Mutations in a minibinder against a Bifidobacteriaceae L,D-TPase domain protein

The target was an L,D-TPase catalytic domain-containing protein from Bifidobacteriaceae.

Target sequence: MQVNVDLKKQRVYIYANNNLVYTMIVSSGMNNSTPKGDFRIGHRGYHFYNRTEGMGGDYWVGFIGAKYLFHSVPTRANFGDYIVEEAQKLGVPASHGCVRLSVPDANWFYTNIPDGTAVHIE

Starting binder sequence: MKFKITLDEFEILYARFAAIKSLLPGYSPEEKKKALESFEKSLRERYGDEKGSYFFRLIKKAYSTRKDPFLSFPTRSEASSLLKQVESA

All structures and outcomes here were computed, with prediction rather than experiment deciding each result.

Step 1 introduced R16L, L23M and S72D. In the binder's first helix, Arg16 had hydrogen-bonded to the backbone of target Gln88 and Leu90, and Leu23 had rested against target Tyr82, Val84 and Val103. Loop residue Ser72 had bonded to target Asp105. The variant was predicted to bind far worse. It could not be placed reliably, perhaps because leucine cannot make arginine's hydrogen bonds and aspartate would repel Asp105.

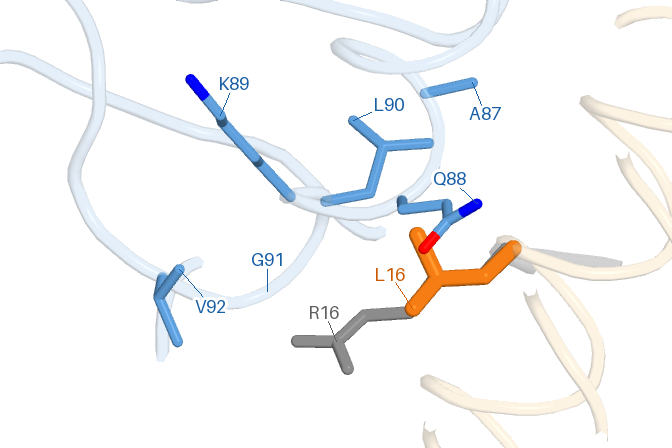
R16L laid onto the starting pose near target Gln88 and Leu90, with the old side chain gray, the new one orange and target residues blue. Throughout, dashed lines are the polar contacts of just the one model drawn; the description keeps to bonds found in a majority of the models.

Step 2 applied L23I, F70Q and P74V to the starting design. Leu23 had met the target's hydrophobic Tyr82 patch, while in the binder loop Phe70 had contacted target Pro104 and Pro74 the backbone of target Tyr22 and Thr23. This was a better predicted binder and became the parent for subsequent mutations. Ile23 still met Tyr82 and Val84, Gln70 only grazed Pro104, and Val74 lay against target Val21 while bonding to Thr23. A closer fit along this target strand may have helped.

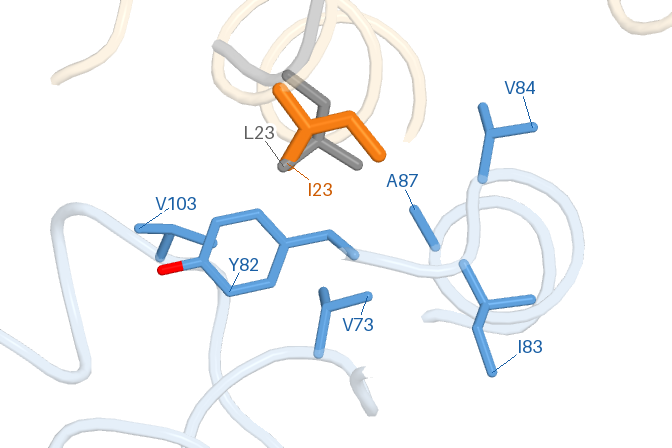
L23I beside target Tyr82, Val84 and Val103.

Step 3 combined R16L, A19M and I20V in the first helix. Alongside Arg16 and its backbone bonds, Ala19 had lightly touched target Ala87, Leu90 and Ser102, and Ile20 had contacted target Val84 and Gln88. The set was predicted to be severely damaging. No dependable complex emerged; lost arginine bonds or crowding by methionine could have been responsible.

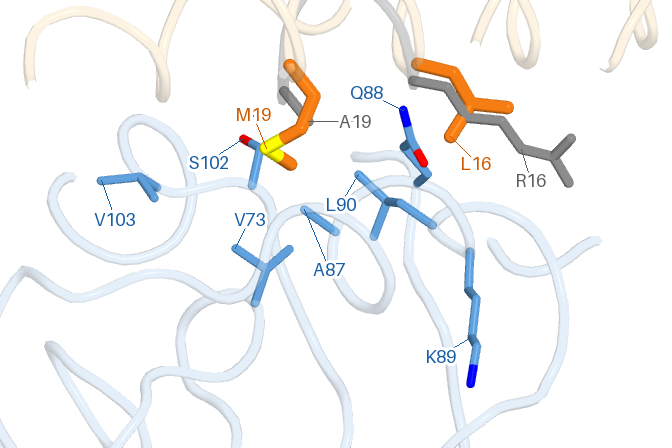
R16L and A19M near target Gln88, Leu90 and Ser102.

Step 4 made I23M, F39Q and S72G. Ile23 had occupied the hydrophobic patch, Phe39 in the second helix had grazed target Gln88, and Ser72 had engaged target Tyr22 and Asp105. The mutations were predicted to diminish binding. Met23 kept similar contacts, but Gln39 had no steady partner and Gly72 retained only a backbone bond to Tyr22. Removing the serine hydroxyl and loosening the loop plausibly contributed.

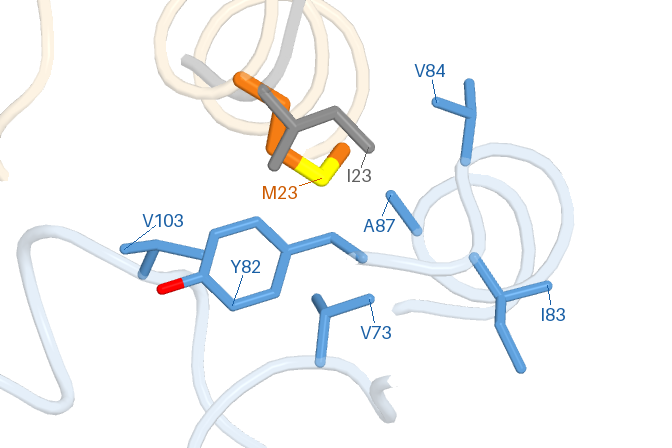
I23M beside target Tyr82 and Val84.

Step 5 tested A35V, S72Q and F73T. Ala35 had sat near target Val84 and Gln88, Ser72 had bonded to target Tyr22 and Asp105, and Phe73 had paired its backbone with target Thr23. The result was a much poorer predicted binder. Val35 reached Val84, but those loop hydrogen bonds disappeared, suggesting that the loop no longer fitted the strand.

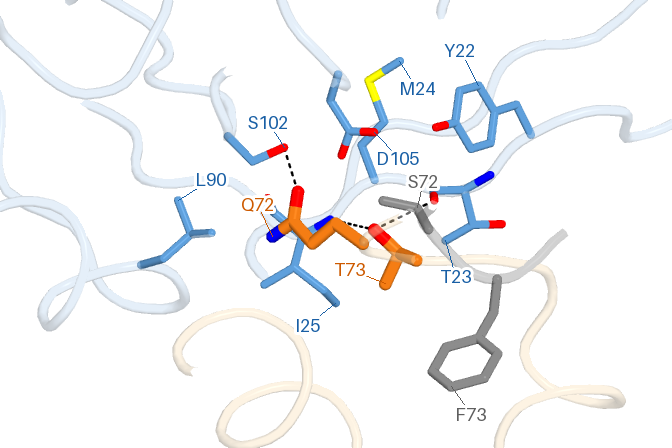
S72Q and F73T near target Tyr22, Thr23 and Asp105.

Step 6 comprised E11L, Q70L and V74K. Binder Glu11 had formed a salt bridge with target Arg11, Gln70 had skimmed target Pro104, and Val74 had held target Val21 and Thr23. Together they were predicted to diminish binding sharply. Leu70 found target Tyr22 and Trp108, whereas Leu11 and Lys74 made only faint contacts. The leucine at 70 may have drawn the loop out of position.

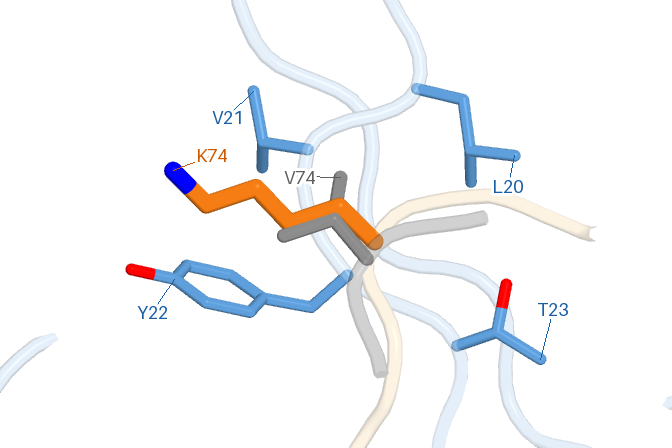
V74K beside target Leu20, Val21 and Thr23.

Step 7 paired R16H with S72E, replacing hydrogen-bond partners of the target's Gln88 and Leu90 backbone and of its Asp105. The pair was predicted to be highly damaging, and the binder's position became uncertain. Histidine probably lacked arginine's reach, and glutamate would have put a negative charge beside Asp105.

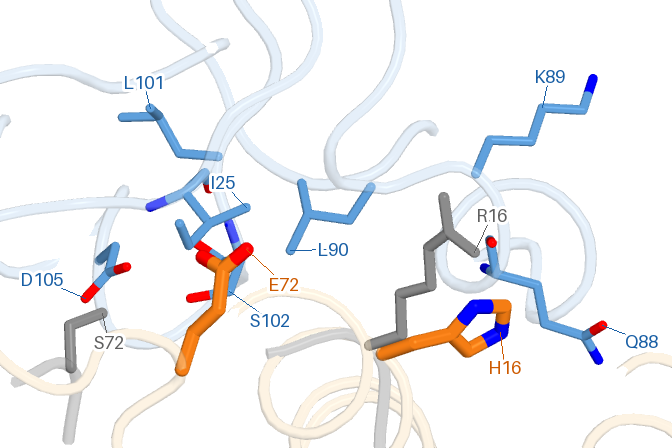
R16H and S72E laid onto the parent's pose near target Gln88, Leu90 and Asp105.

Step 8 introduced V74K and T75D into the loop, where Val74 had contacted target Val21 and Thr23, and Thr75 had brushed target Leu20. The variant was predicted to bind better and became the parent. Lys74 lay along Leu20 and Val21 and paired its backbone with Thr23, while Asp75 stayed peripheral. Lysine's long aliphatic stem may have suited these hydrophobic residues. The contrast with step 6 suggested that its effect depended on the accompanying mutations.

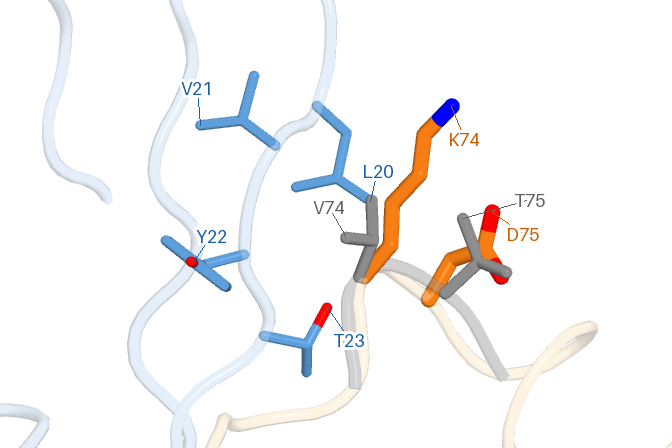
V74K and T75D along target Leu20 to Thr23.

Step 9 made R16M and L71Q. Arg16 had both leaned on and bonded to target Gln88 and Leu90, and Leu71 had scarcely reached target Tyr22. A far poorer predicted binder resulted. Gln71 gained a hydrogen bond to Tyr22, but Met16 kept only the packing against Leu90, implying that length without hydrogen-bond donors was insufficient.

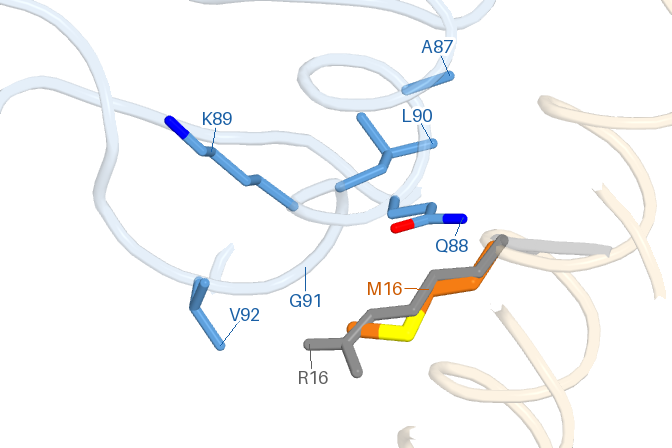
R16M beside target Gln88 and Leu90.

Step 10 combined I20L, I23V and K74P. The isoleucines had covered target Tyr82, Val84 and Gln88, and Lys74 had followed the target strand. This set was predicted to diminish binding greatly. Val23 kept its partners, but Leu20 of the binder lost Gln88. Pro74 gave up the strand packing and the backbone pairing with target Thr23, likely in part because proline has no amide hydrogen.

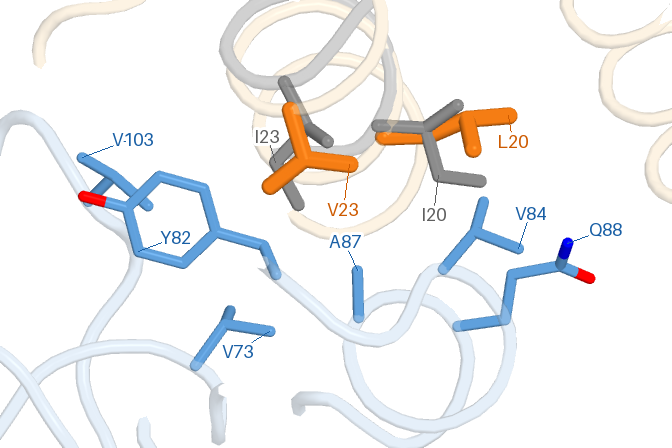
I23V and I20L near target Tyr82, Val84 and Gln88.

Step 11 reversed charges with E11R and R16E. Glu11 had paired with target Arg11, and Arg16 with the backbone of target Gln88 and Leu90. The variant was predicted to bind much worse and had no reliable placement. The new arginine would face a like charge, and glutamate cannot donate hydrogen bonds to backbone carbonyls.

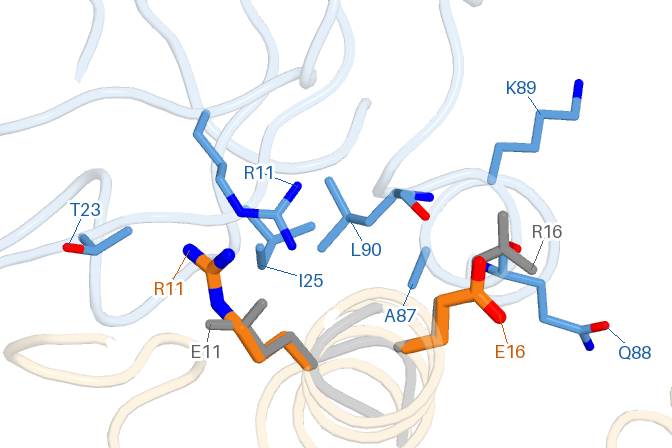
R16E and E11R laid onto the parent's pose near target Arg11, Gln88 and Leu90.

Step 12 altered the same salt bridge and backbone contacts through E11K and R16K. These mutations were predicted to be strongly damaging, leaving the complex ill defined. Positive charge at position 16 may not have replaced arginine's branched donor group, although repulsion between binder Lys11 and target Arg11 was also possible.

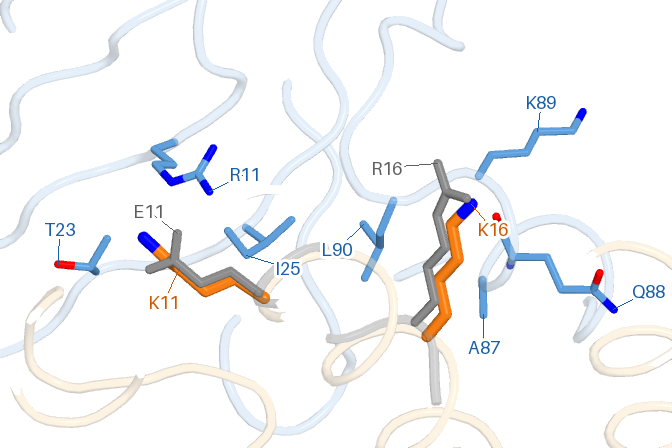
R16K and E11K laid onto the parent's pose near target Arg11, Gln88 and Leu90.

Step 13 placed E11V, I12V and S22H in the first helix, where the old residues had contacted target Arg11, Gly91 and Pro104, respectively. It yielded a much poorer predicted binder. Val11 met target Ile25, Val12 made only glancing contacts, and His22 pressed against target Val103 and Pro104. The contacts did not single out a cause.

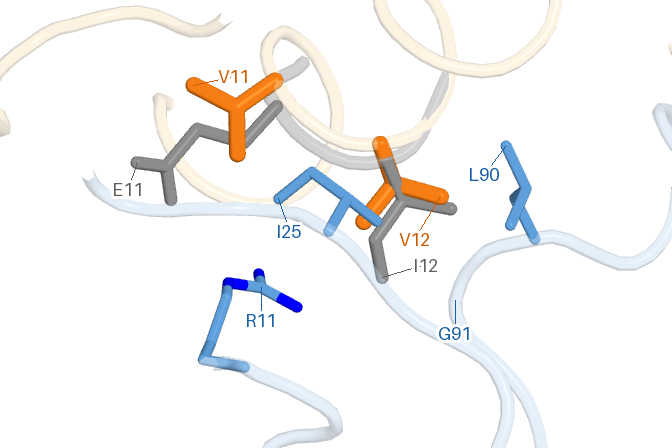
I12V and E11V near target Arg11, Ile25 and Gly91.

Step 14 tested S42H, K74T and R76N. Ser42 had grazed target Gln88, Lys74 had lined the target strand, and binder Arg76 had sat near the like charge of target Arg11. The variant was predicted to bind worse. His42 bonded to Gln88 and Asn76 removed the charge conflict, but Thr74 lost target Leu20 and the backbone pairing with target Thr23, which may have outweighed those gains.

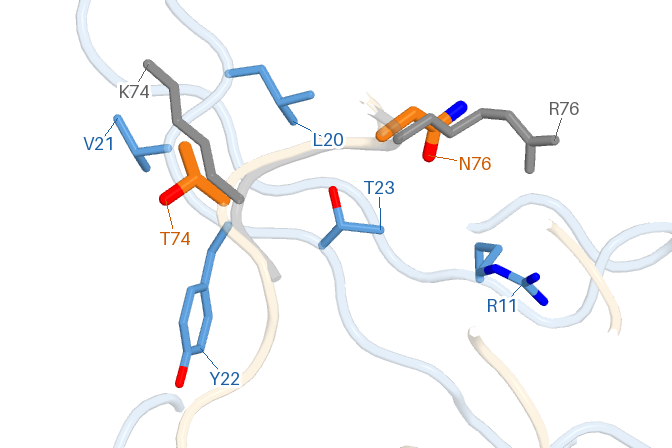
K74T and R76N near target Arg11, Leu20 and Thr23.

Step 15 comprised I12Y, Y27M and R76Y. Ile12 had touched target Gly91, loop residue Tyr27 had bonded to the backbone of target Tyr82 and Val84, and binder Arg76 had neighboured target Arg11. The combination was predicted to be damaging. Tyr12 added hydrogen bonds to target Lys9 and Arg11, Tyr76 made no lasting contact, and Met27 merely rested on Val84. Losing the polar contacts at position 27 was one possible cause.

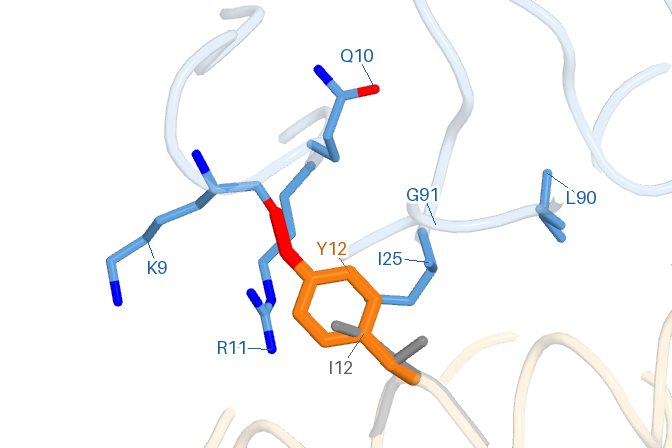
I12Y among target Lys9, Arg11, Ile25 and Gly91.

Step 16 introduced E11M, Y27K and S38D. Glu11 had bridged to target Arg11, Tyr27 had held the backbone of target Tyr82 and Val84, and Ser38 had skimmed target Gln88. The mutations were predicted to boost binding, and the variant became the parent. Lys27 formed a salt bridge with target Asp81 and kept a bond to Tyr82, while Met11 and Asp38 hardly engaged the target. The new charge pair was a plausible source of the gain, though it was not tested alone.

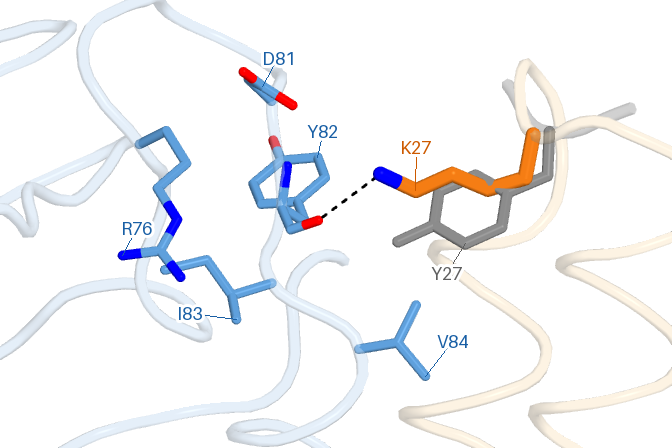
Y27K beside target Asp81, Tyr82 and Val84.

Step 17 made I12R, A19G and F73H. Ile12 had sat loosely near target Arg11 and Gly91, Ala19 had contacted target Ser102, and Phe73 had paired with target Thr23. This variant was predicted to bind far worse. Arg12 bonded to the Gly91 backbone but approached Arg11, which lost its salt bridge to binder Asp8. Gly19 and His73 made only marginal contacts, and Arg16 released target Gln88. Charge repulsion, a more flexible helix and lost strand pairing could each have contributed.

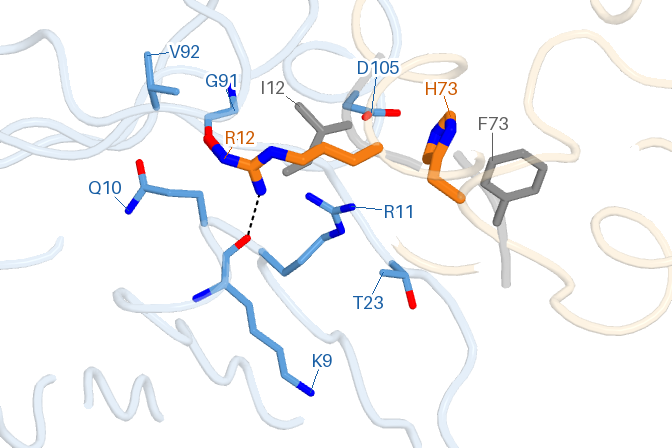
I12R and F73H near target Arg11, Thr23 and Gly91.

The best design came from step 16 and was a far better predicted binder than the start, with a confidently modelled interface. It carried E11M, L23I, Y27K, S38D, F70Q, P74K and T75D.

Final binder sequence: MKFKITLDEFMILYARFAAIKSILPGKSPEEKKKALEDFEKSLRERYGDEKGSYFFRLIKKAYSTRKDPQLSFKDRSEASSLLKQVESA

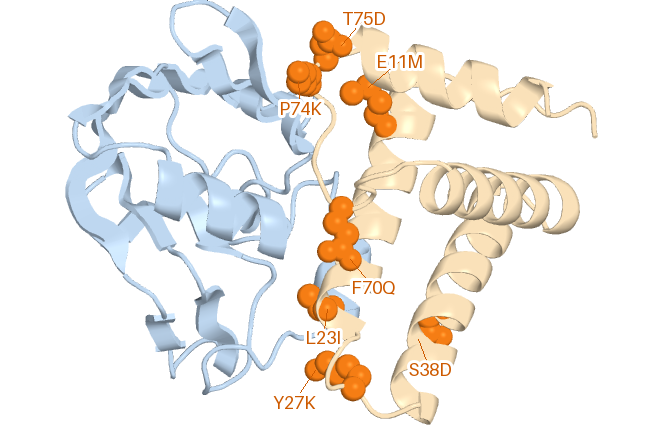
The whole final complex, with the target pale blue, the binder pale orange and side chains that differ from the start as orange spheres.

Because mutations always came in groups, the preferences at single positions remained inferences. In the first helix, the predictions favored Arg16 donating hydrogen bonds to the backbone of target Gln88 and Leu90; every variant lacking it fared far worse. Around it, they favored acidic Asp8 facing target Arg11, small residues at 15, 19 and 22, and isoleucines at 20 and 23 over target Tyr82, Val84, Ala87 and Gln88. Lysine at 27 suited target Asp81, whereas the salt bridge from binder position 11 was dispensable.

In the binder loop, the predictions favored Ser72 bonding to target Asp105, with Phe73 and Lys74 pairing their backbones with target Thr23 and the lysine stem covering target Val21. They disfavored designs that replaced Ser72 or Phe73, put proline or threonine at 74, or added positive charge at 11 or 12 beside target Arg11. New peripheral contacts generally did not compensate for losing these central hydrogen bonds.